Shaping a minibinder against an AsnC-type helix-turn-helix domain protein

A methionine, with its long, flexible, oily side chain, stands at the start of a helix in the target, an AsnC-type helix-turn-helix domain protein from Pseudomonadaceae. That helix and a nearby strand make up the site considered here. All structures and binding effects are computed rather than measured, and may be mistaken.

The target sequence is: MNDIQLDRMDTRIISALRKDGRISHQQLSTQVGLSPSQCLRRVKKLEETGVIRGYTALIDESKLGNDINAWIIVTLHRNKPGARERVALLLQNRPWVRLATGITGDVDFMIRVVAPRMADFTKILVDELSCHPDISSTQSFICLDDLVGH

The starting binder, a 92-residue miniprotein, is: DDDDLDDFLLSFLRRRRRATLDLTYFNKDDFRDDLDDLLARLSRSGGTVFHIYSNNNTIYFYVKHGKDYFVFVFEFDDDDGPRAHITARRRR

Predicted structure:
Amino acid sequence: MNDIQLDRMDTRIISALRKDGRISHQQLSTQVGLSPSQCLRRVKKLEETGVIRGYTALIDESKLGNDINAWIIVTLHRNKPGARERVALLLQNRPWVRLATGITGDVDFMIRVVAPRMADFTKILVDELSCHPDISSTQSFICLDDLVGH
Amino acid sequence: DDDDLDDFLLSFLRRRRRATLDLTYFNKDDFRDDLDDLLARLSRSGGTVFHIYSNNNTIYFYVKHGKDYFVFVFEFDDDDGPRAHITARRRR
């Protein structure tokens, strides 16, 4: 099922795609040292096998009017059956959540949230998170910039 | 009240180590408008919110202003209509 063998050329293709997901097969050919047809076949196989899960755009949130960008650590109440599932569903269905990941340790989720202004962000914290019956607490860290990744 | 919040902030930033302000609001929108005004005023004065902690009825704003550090604490009761007990404390 996931019997995937990656060679050095596949690794170079992946590295190039991490930097530019819109790279043409001709440009990829030049960077990797394979023919364009070889690049096409290998990229398609990486997609078909699920090594490449998809493509997305990196968006400058401030240009969309979201001046607040924050990481939030969410801690659930213990001993509440179904709490994790209910909160995970909440996070998956909110447009102000840009990323949500379950994490290990004494906390439960780490999420990336955007909002236009601090007051809008505080409304999310109070109405959507702090008042949620399954959520015990949150910790928010205001993002300054993205140095690597997105 | 906007005037009360502005007076609180200006007085606190000038010389107090600790200050409190109690406000009662008709609705959540008025509370959030005053919070927005406070945060905007802090920003214009050079304050930066660097950390926020919240639980079910309290929000803590950790603010840096020059060499000074403040914690603003907003306590509220959603069920009886929002009221705020704003506490600020200087650490330096």

The model cannot place this binder on the target with confidence. Each variant is made from the best design so far, called the template, and compared with it. Replacements are always in the binder, and residues numbered above 92 always belong to the target.

In terms of binding the target, glutamine in place of Lys28 with arginine in place of Ile59 is predicted to make the binder inferior to the template. Position 28 lies in the second helix and position 59 in the third strand. Neither design docks convincingly, so contacts offer no explanation, and the template stays.

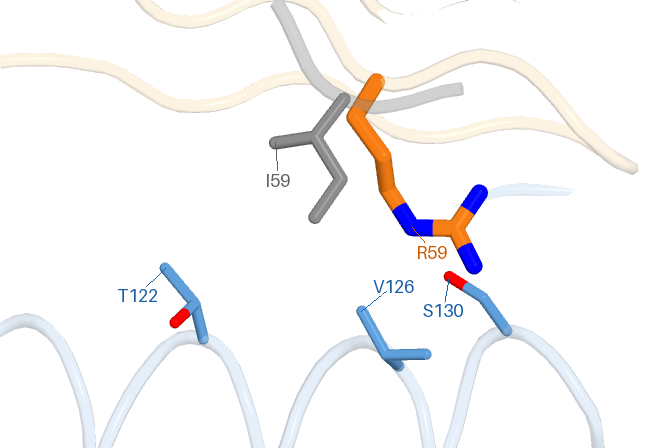
Arginine in place of Ile59 near the target's Thr122, Val126 and Ser130, with the old side chain gray, the new one orange and target residues blue. Only one of the repeated predictions is pictured each time, with dashes for its possible hydrogen bonds; the text follows the consensus of the predictions, so the two can differ.

With arginine in place of Lys28 and phenylalanine in place of Arg32, predicted affinity moves sharply upward. A defined complex appears, in which Arg28 forms a salt bridge with the target's Asp127 and Phe32, one helical turn along, rests on Thr122, Lys123 and Val126. An aromatic ring plausibly suits these carbon-rich surfaces better than an arginine, whose charge could repel Lys123. The replacements share the credit, and this variant becomes the template.

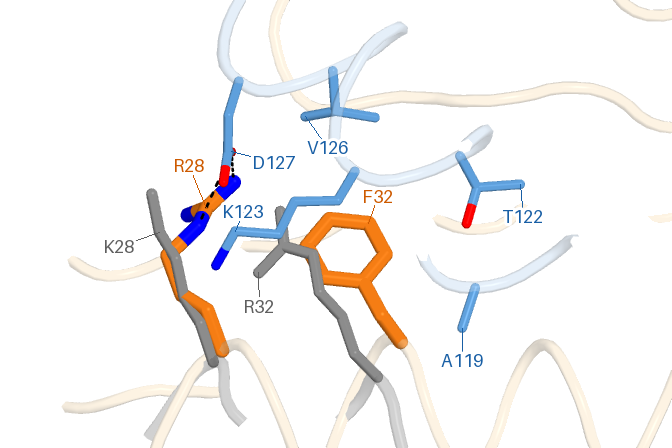
Phenylalanine in place of Arg32 and arginine in place of Lys28, with the target's Ala119, Thr122, Lys123, Val126 and Asp127.

When lysine takes the place of both Arg28 and Asn56, predicted binding goes down. Lys28 still pairs with Asp127. In a binder loop, however, Asn56 uses its backbone to hydrogen-bond with the target's Ser130, whereas Lys56 only grazes Ser130 and Ser136. The loop is the likelier culprit, though this variant cannot separate the two changes, and neither is kept.

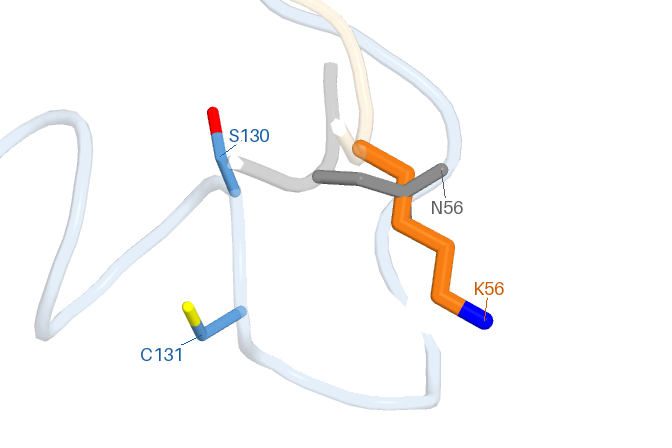
Lysine in place of Asn56, beside the target's Ser130 and Cys131.

Isoleucine in place of Leu39 with tyrosine in place of Phe50 presumably makes the binder inferior to the template. In the second helix, Ile39 packs against the target's Met118, which leucine hardly reaches. In the second strand, either ring at position 50 just brushes Phe141. Elsewhere the binder's His51 leaves Gln139 and its Asn57 leaves Cys131, but other packing is gained, so the cause is unclear. The template stands.

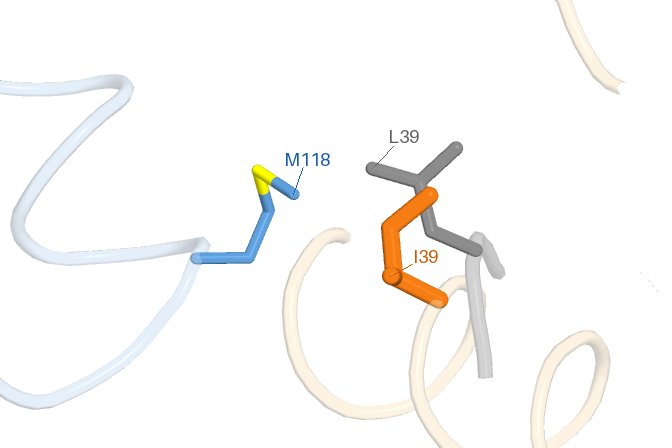
Isoleucine in place of Leu39, beside the target's Met118.

Under methionine in place of Ile52 and serine in place of Asn56, modelled affinity moves downward. Met52 preserves the backbone hydrogen bond between the binder's second strand and the target's Ser140, while trading contact with Ile142 for Phe121, Thr122 and Leu125. Ser56 loses the loop's bonds to Ser130, although neighboring Asn55 picks one up, and Phe32 slips off Thr122. The new packing may not repay these disturbances, and the pair is dropped.

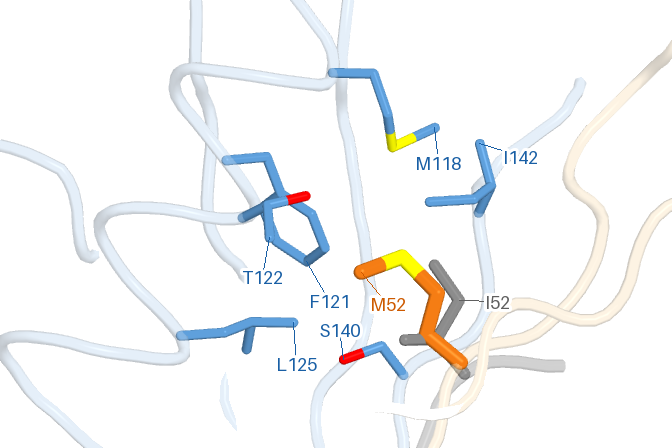
Methionine in place of Ile52, among the target's Met118, Phe121, Thr122, Leu125, Ser140 and Ile142.

For lysine in place of Asn56 alone, computed binding goes down. Again the backbone bonds to Ser130 vanish, and the binder's Asn57 lets go of Cys131. Asparagine readily adopts backbone angles that are awkward for most residues, so it may help hold the loop in a bonding shape. Asn56 remains.

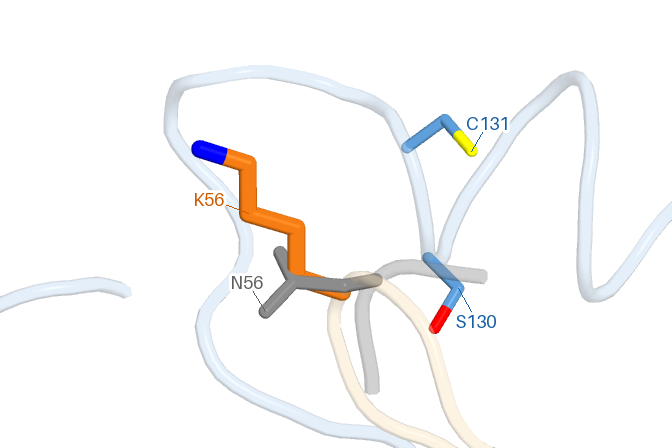
Lysine in place of Asn56, with the target's Ser130 and Cys131.

Asparagine in place of Asp29 with methionine in place of His51 is expected to leave the binder on par with the template. On the second helix, a salt bridge to the target's Lys123 becomes a neutral hydrogen bond. On the second strand, methionine lies against Gln139 and Phe141 as histidine does. Both positions keep their partners, which may explain the tie, and the template is unchanged.

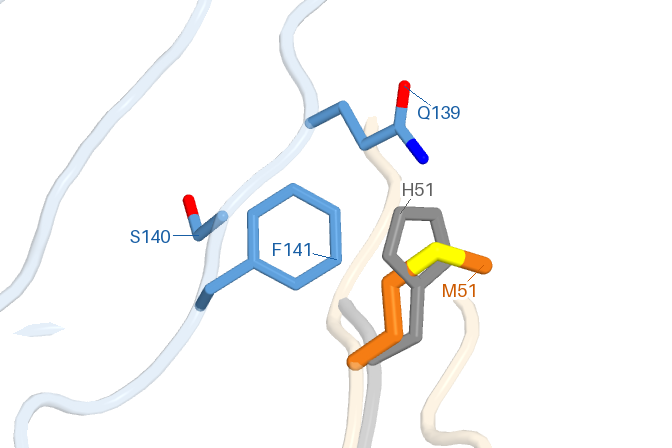
Methionine in place of His51, along the target's Gln139, Ser140 and Phe141.

With tyrosine in place of Leu39, predicted affinity moves upward. The larger ring settles on the target's Met118, which leucine only skims, and aromatic rings are good partners for methionine's polarizable sulfur. The binder's Asp36 also gains packing on Met118 and hydrogen bonds to the backbone of Met118 and Ala119. Since isoleucine also reaches Met118 in an earlier, weaker variant, the gain may depend on this better seating of the helix. Tyr39 joins the template.

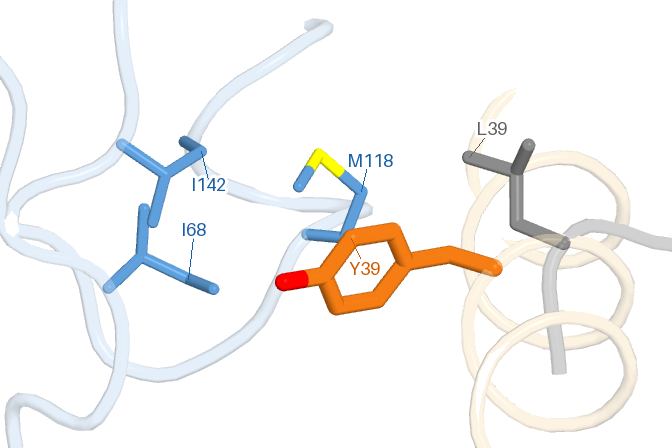
Tyrosine in place of Leu39, with the target's Ile68, Met118 and Ile142.

When phenylalanine takes the place of Arg28, predicted binding drops steeply. The ring cannot form the salt bridge to Asp127 and finds no lasting contact of its own. The neighboring bridge from the binder's Asp29 to Lys123 also breaks, and the loop's bonds to Ser130 rearrange. Arg28 appears to anchor this end of the helix, and it stays.

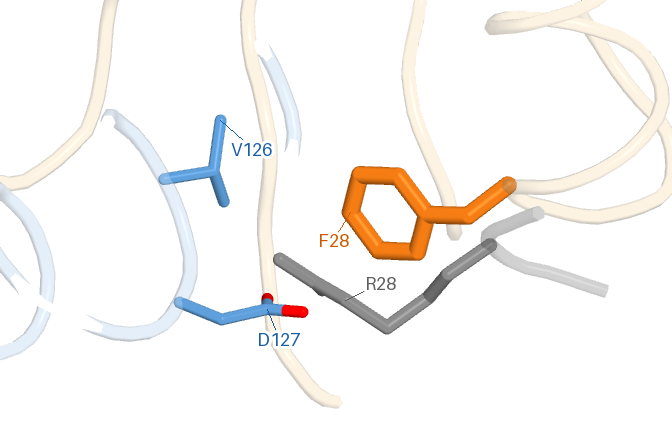
Phenylalanine in place of Arg28, near the target's Val126 and Asp127.

In terms of predicted binding, glutamate in place of Asp36 with lysine in place of His51 makes the binder superior to the template. Glu36 keeps aspartate's salt bridge to the target's Arg117 and its hydrogen bond to the Ala119 backbone. It gives up the bond to Met118 but, being longer, also packs along Arg117. Lys51 spans Gln139 and Phe141, where histidine in this template touches only Phe141. Added reach at either position could account for the gain, and both replacements carry forward.

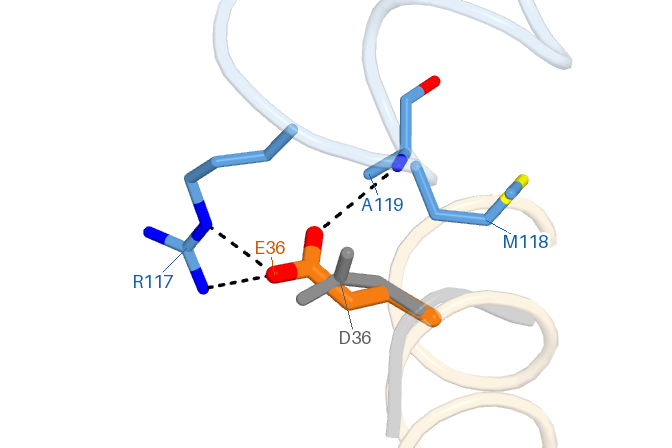
Glutamate in place of Asp36, with the target's Arg117, Met118 and Ala119.

Under tyrosine in place of Phe50 and phenylalanine in place of Tyr53, computed affinity hardly moves. Position 50 remains at the fringe of the target's Phe141, while Phe53 keeps tyrosine's contact with Ser137 and adds Gln139. A hydroxyl group seems to matter little at these strand positions, and the template is retained.

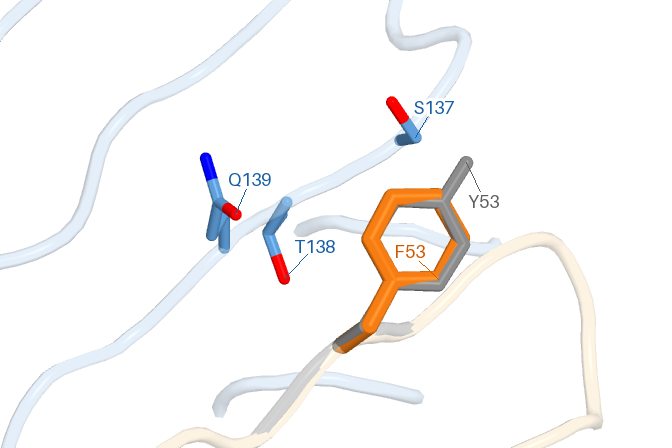
Phenylalanine in place of Tyr53, along the target's Ser137, Thr138 and Gln139.

For lysine in place of Asn56 together with aspartate in place of His65, modelled binding goes down. Position 65, in the third strand, has no stable target contact with either side chain. Lys56 once more loses the bonds to Ser130, and Phe32 draws away from Asp127. The loop is again the natural suspect, and both replacements are set aside.

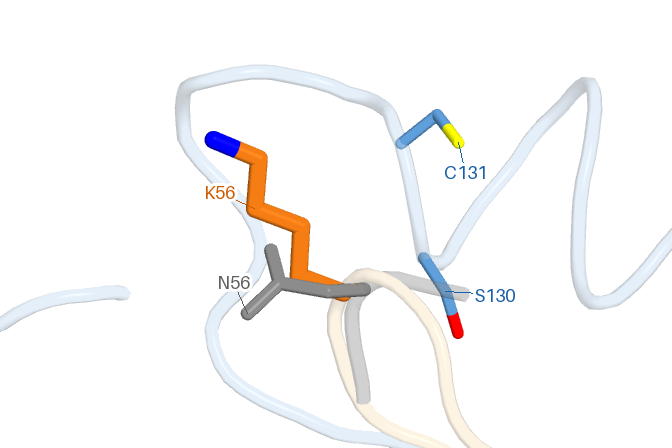
Lysine in place of Asn56, next to the target's Ser130 and Cys131.

Tryptophan in place of Phe32 is predicted to make the binder inferior to the template. Phenylalanine here lies across the target's Ala119, Thr122, Lys123, Val126 and Asp127. Despite its size, tryptophan loses Ala119 and Asp127, which suggests that the double ring fits this patch less well. Phe32 is kept.

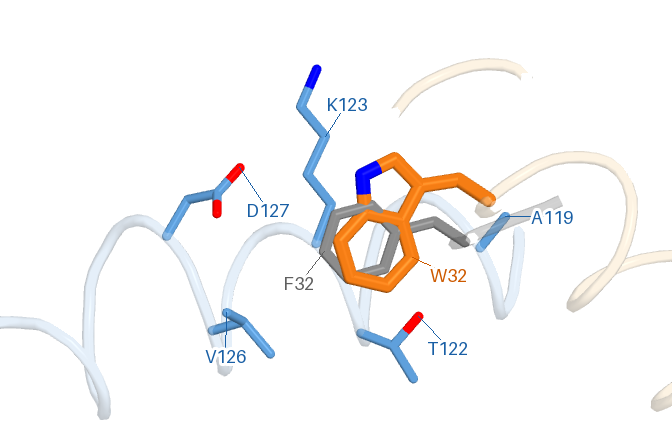
Tryptophan in place of Phe32, against the target's Ala119, Thr122, Lys123, Val126 and Asp127.

With phenylalanine in place of Tyr25 and valine in place of Pro82, expected affinity moves downward. Neither loop position holds a steady target contact before or after. Yet the binder's Asp29 loses its bridge to Lys123, and Phe32 loses Val126 and Asp127. The effect is probably indirect, perhaps a shift of the second helix, and the variant is not adopted.

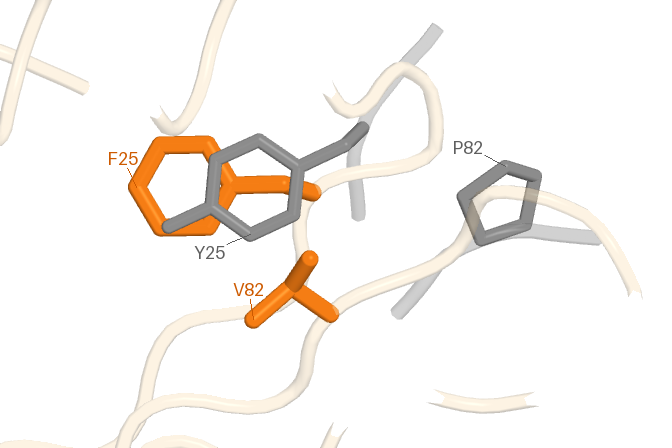
Phenylalanine in place of Tyr25 and valine in place of Pro82, with no target residue close enough to draw.

When arginine takes the place of Leu10 and lysine that of Asn56, predicted binding stays about level. Position 10, in the first helix, makes no lasting contact either way. This time Lys56 retains the backbone bonds to Ser130, for reasons the contacts do not reveal. That suggests the bonds matter more than asparagine itself. The template remains.

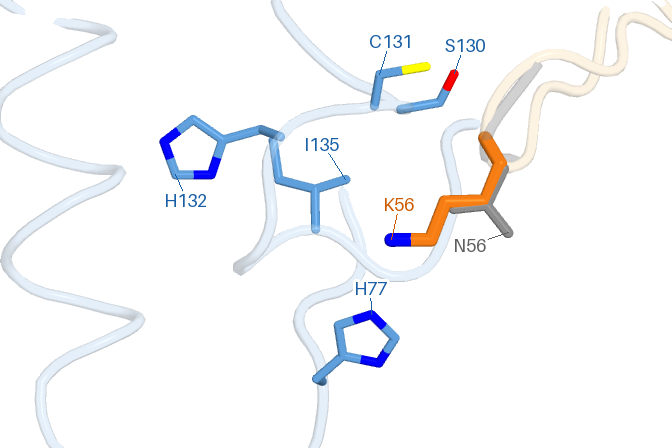
Lysine in place of Asn56, with the target's His77, Ser130, Cys131, His132 and Ile135.

The best design overall carries Arg28, Phe32, Glu36, Tyr39 and Lys51. It is predicted to bind far better than the starting design, with a confidently modelled interface.

Its sequence is: DDDDLDDFLLSFLRRRRRATLDLTYFNRDDFFDDLEDLYARLSRSGGTVFKIYSNNNTIYFYVKHGKDYFVFVFEFDDDDGPRAHITARRRR

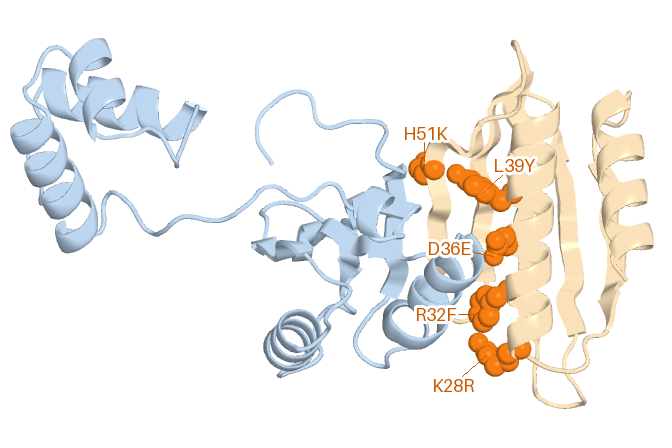
The final complex, with the target pale blue, the binder pale orange and the side chains that differ from the start as orange spheres.

The predictions favor a binder helix laid along the target's helix, with charged residues flanking aromatic ones. They favor arginine at binder position 28 for Asp127, phenylalanine at 32 over Thr122, Lys123 and Val126, an acid at 36 for Arg117, and tyrosine at 39 on Met118. Position 29 pairs with Lys123 as aspartate, although asparagine appears tolerable.

Alongside, they favor a strand whose Ile52 and Ser54 backbones pair with the target's Ser140 and Thr138, with a long side chain at 51 covering Gln139 and Phe141. The following loop should keep its backbone bonds to Ser130, which Asn56 supports most reliably. The changes to avoid are an aromatic ring in place of Arg28, a bulkier ring at 32, and replacements, even away from the interface, that unseat the helix or that loop.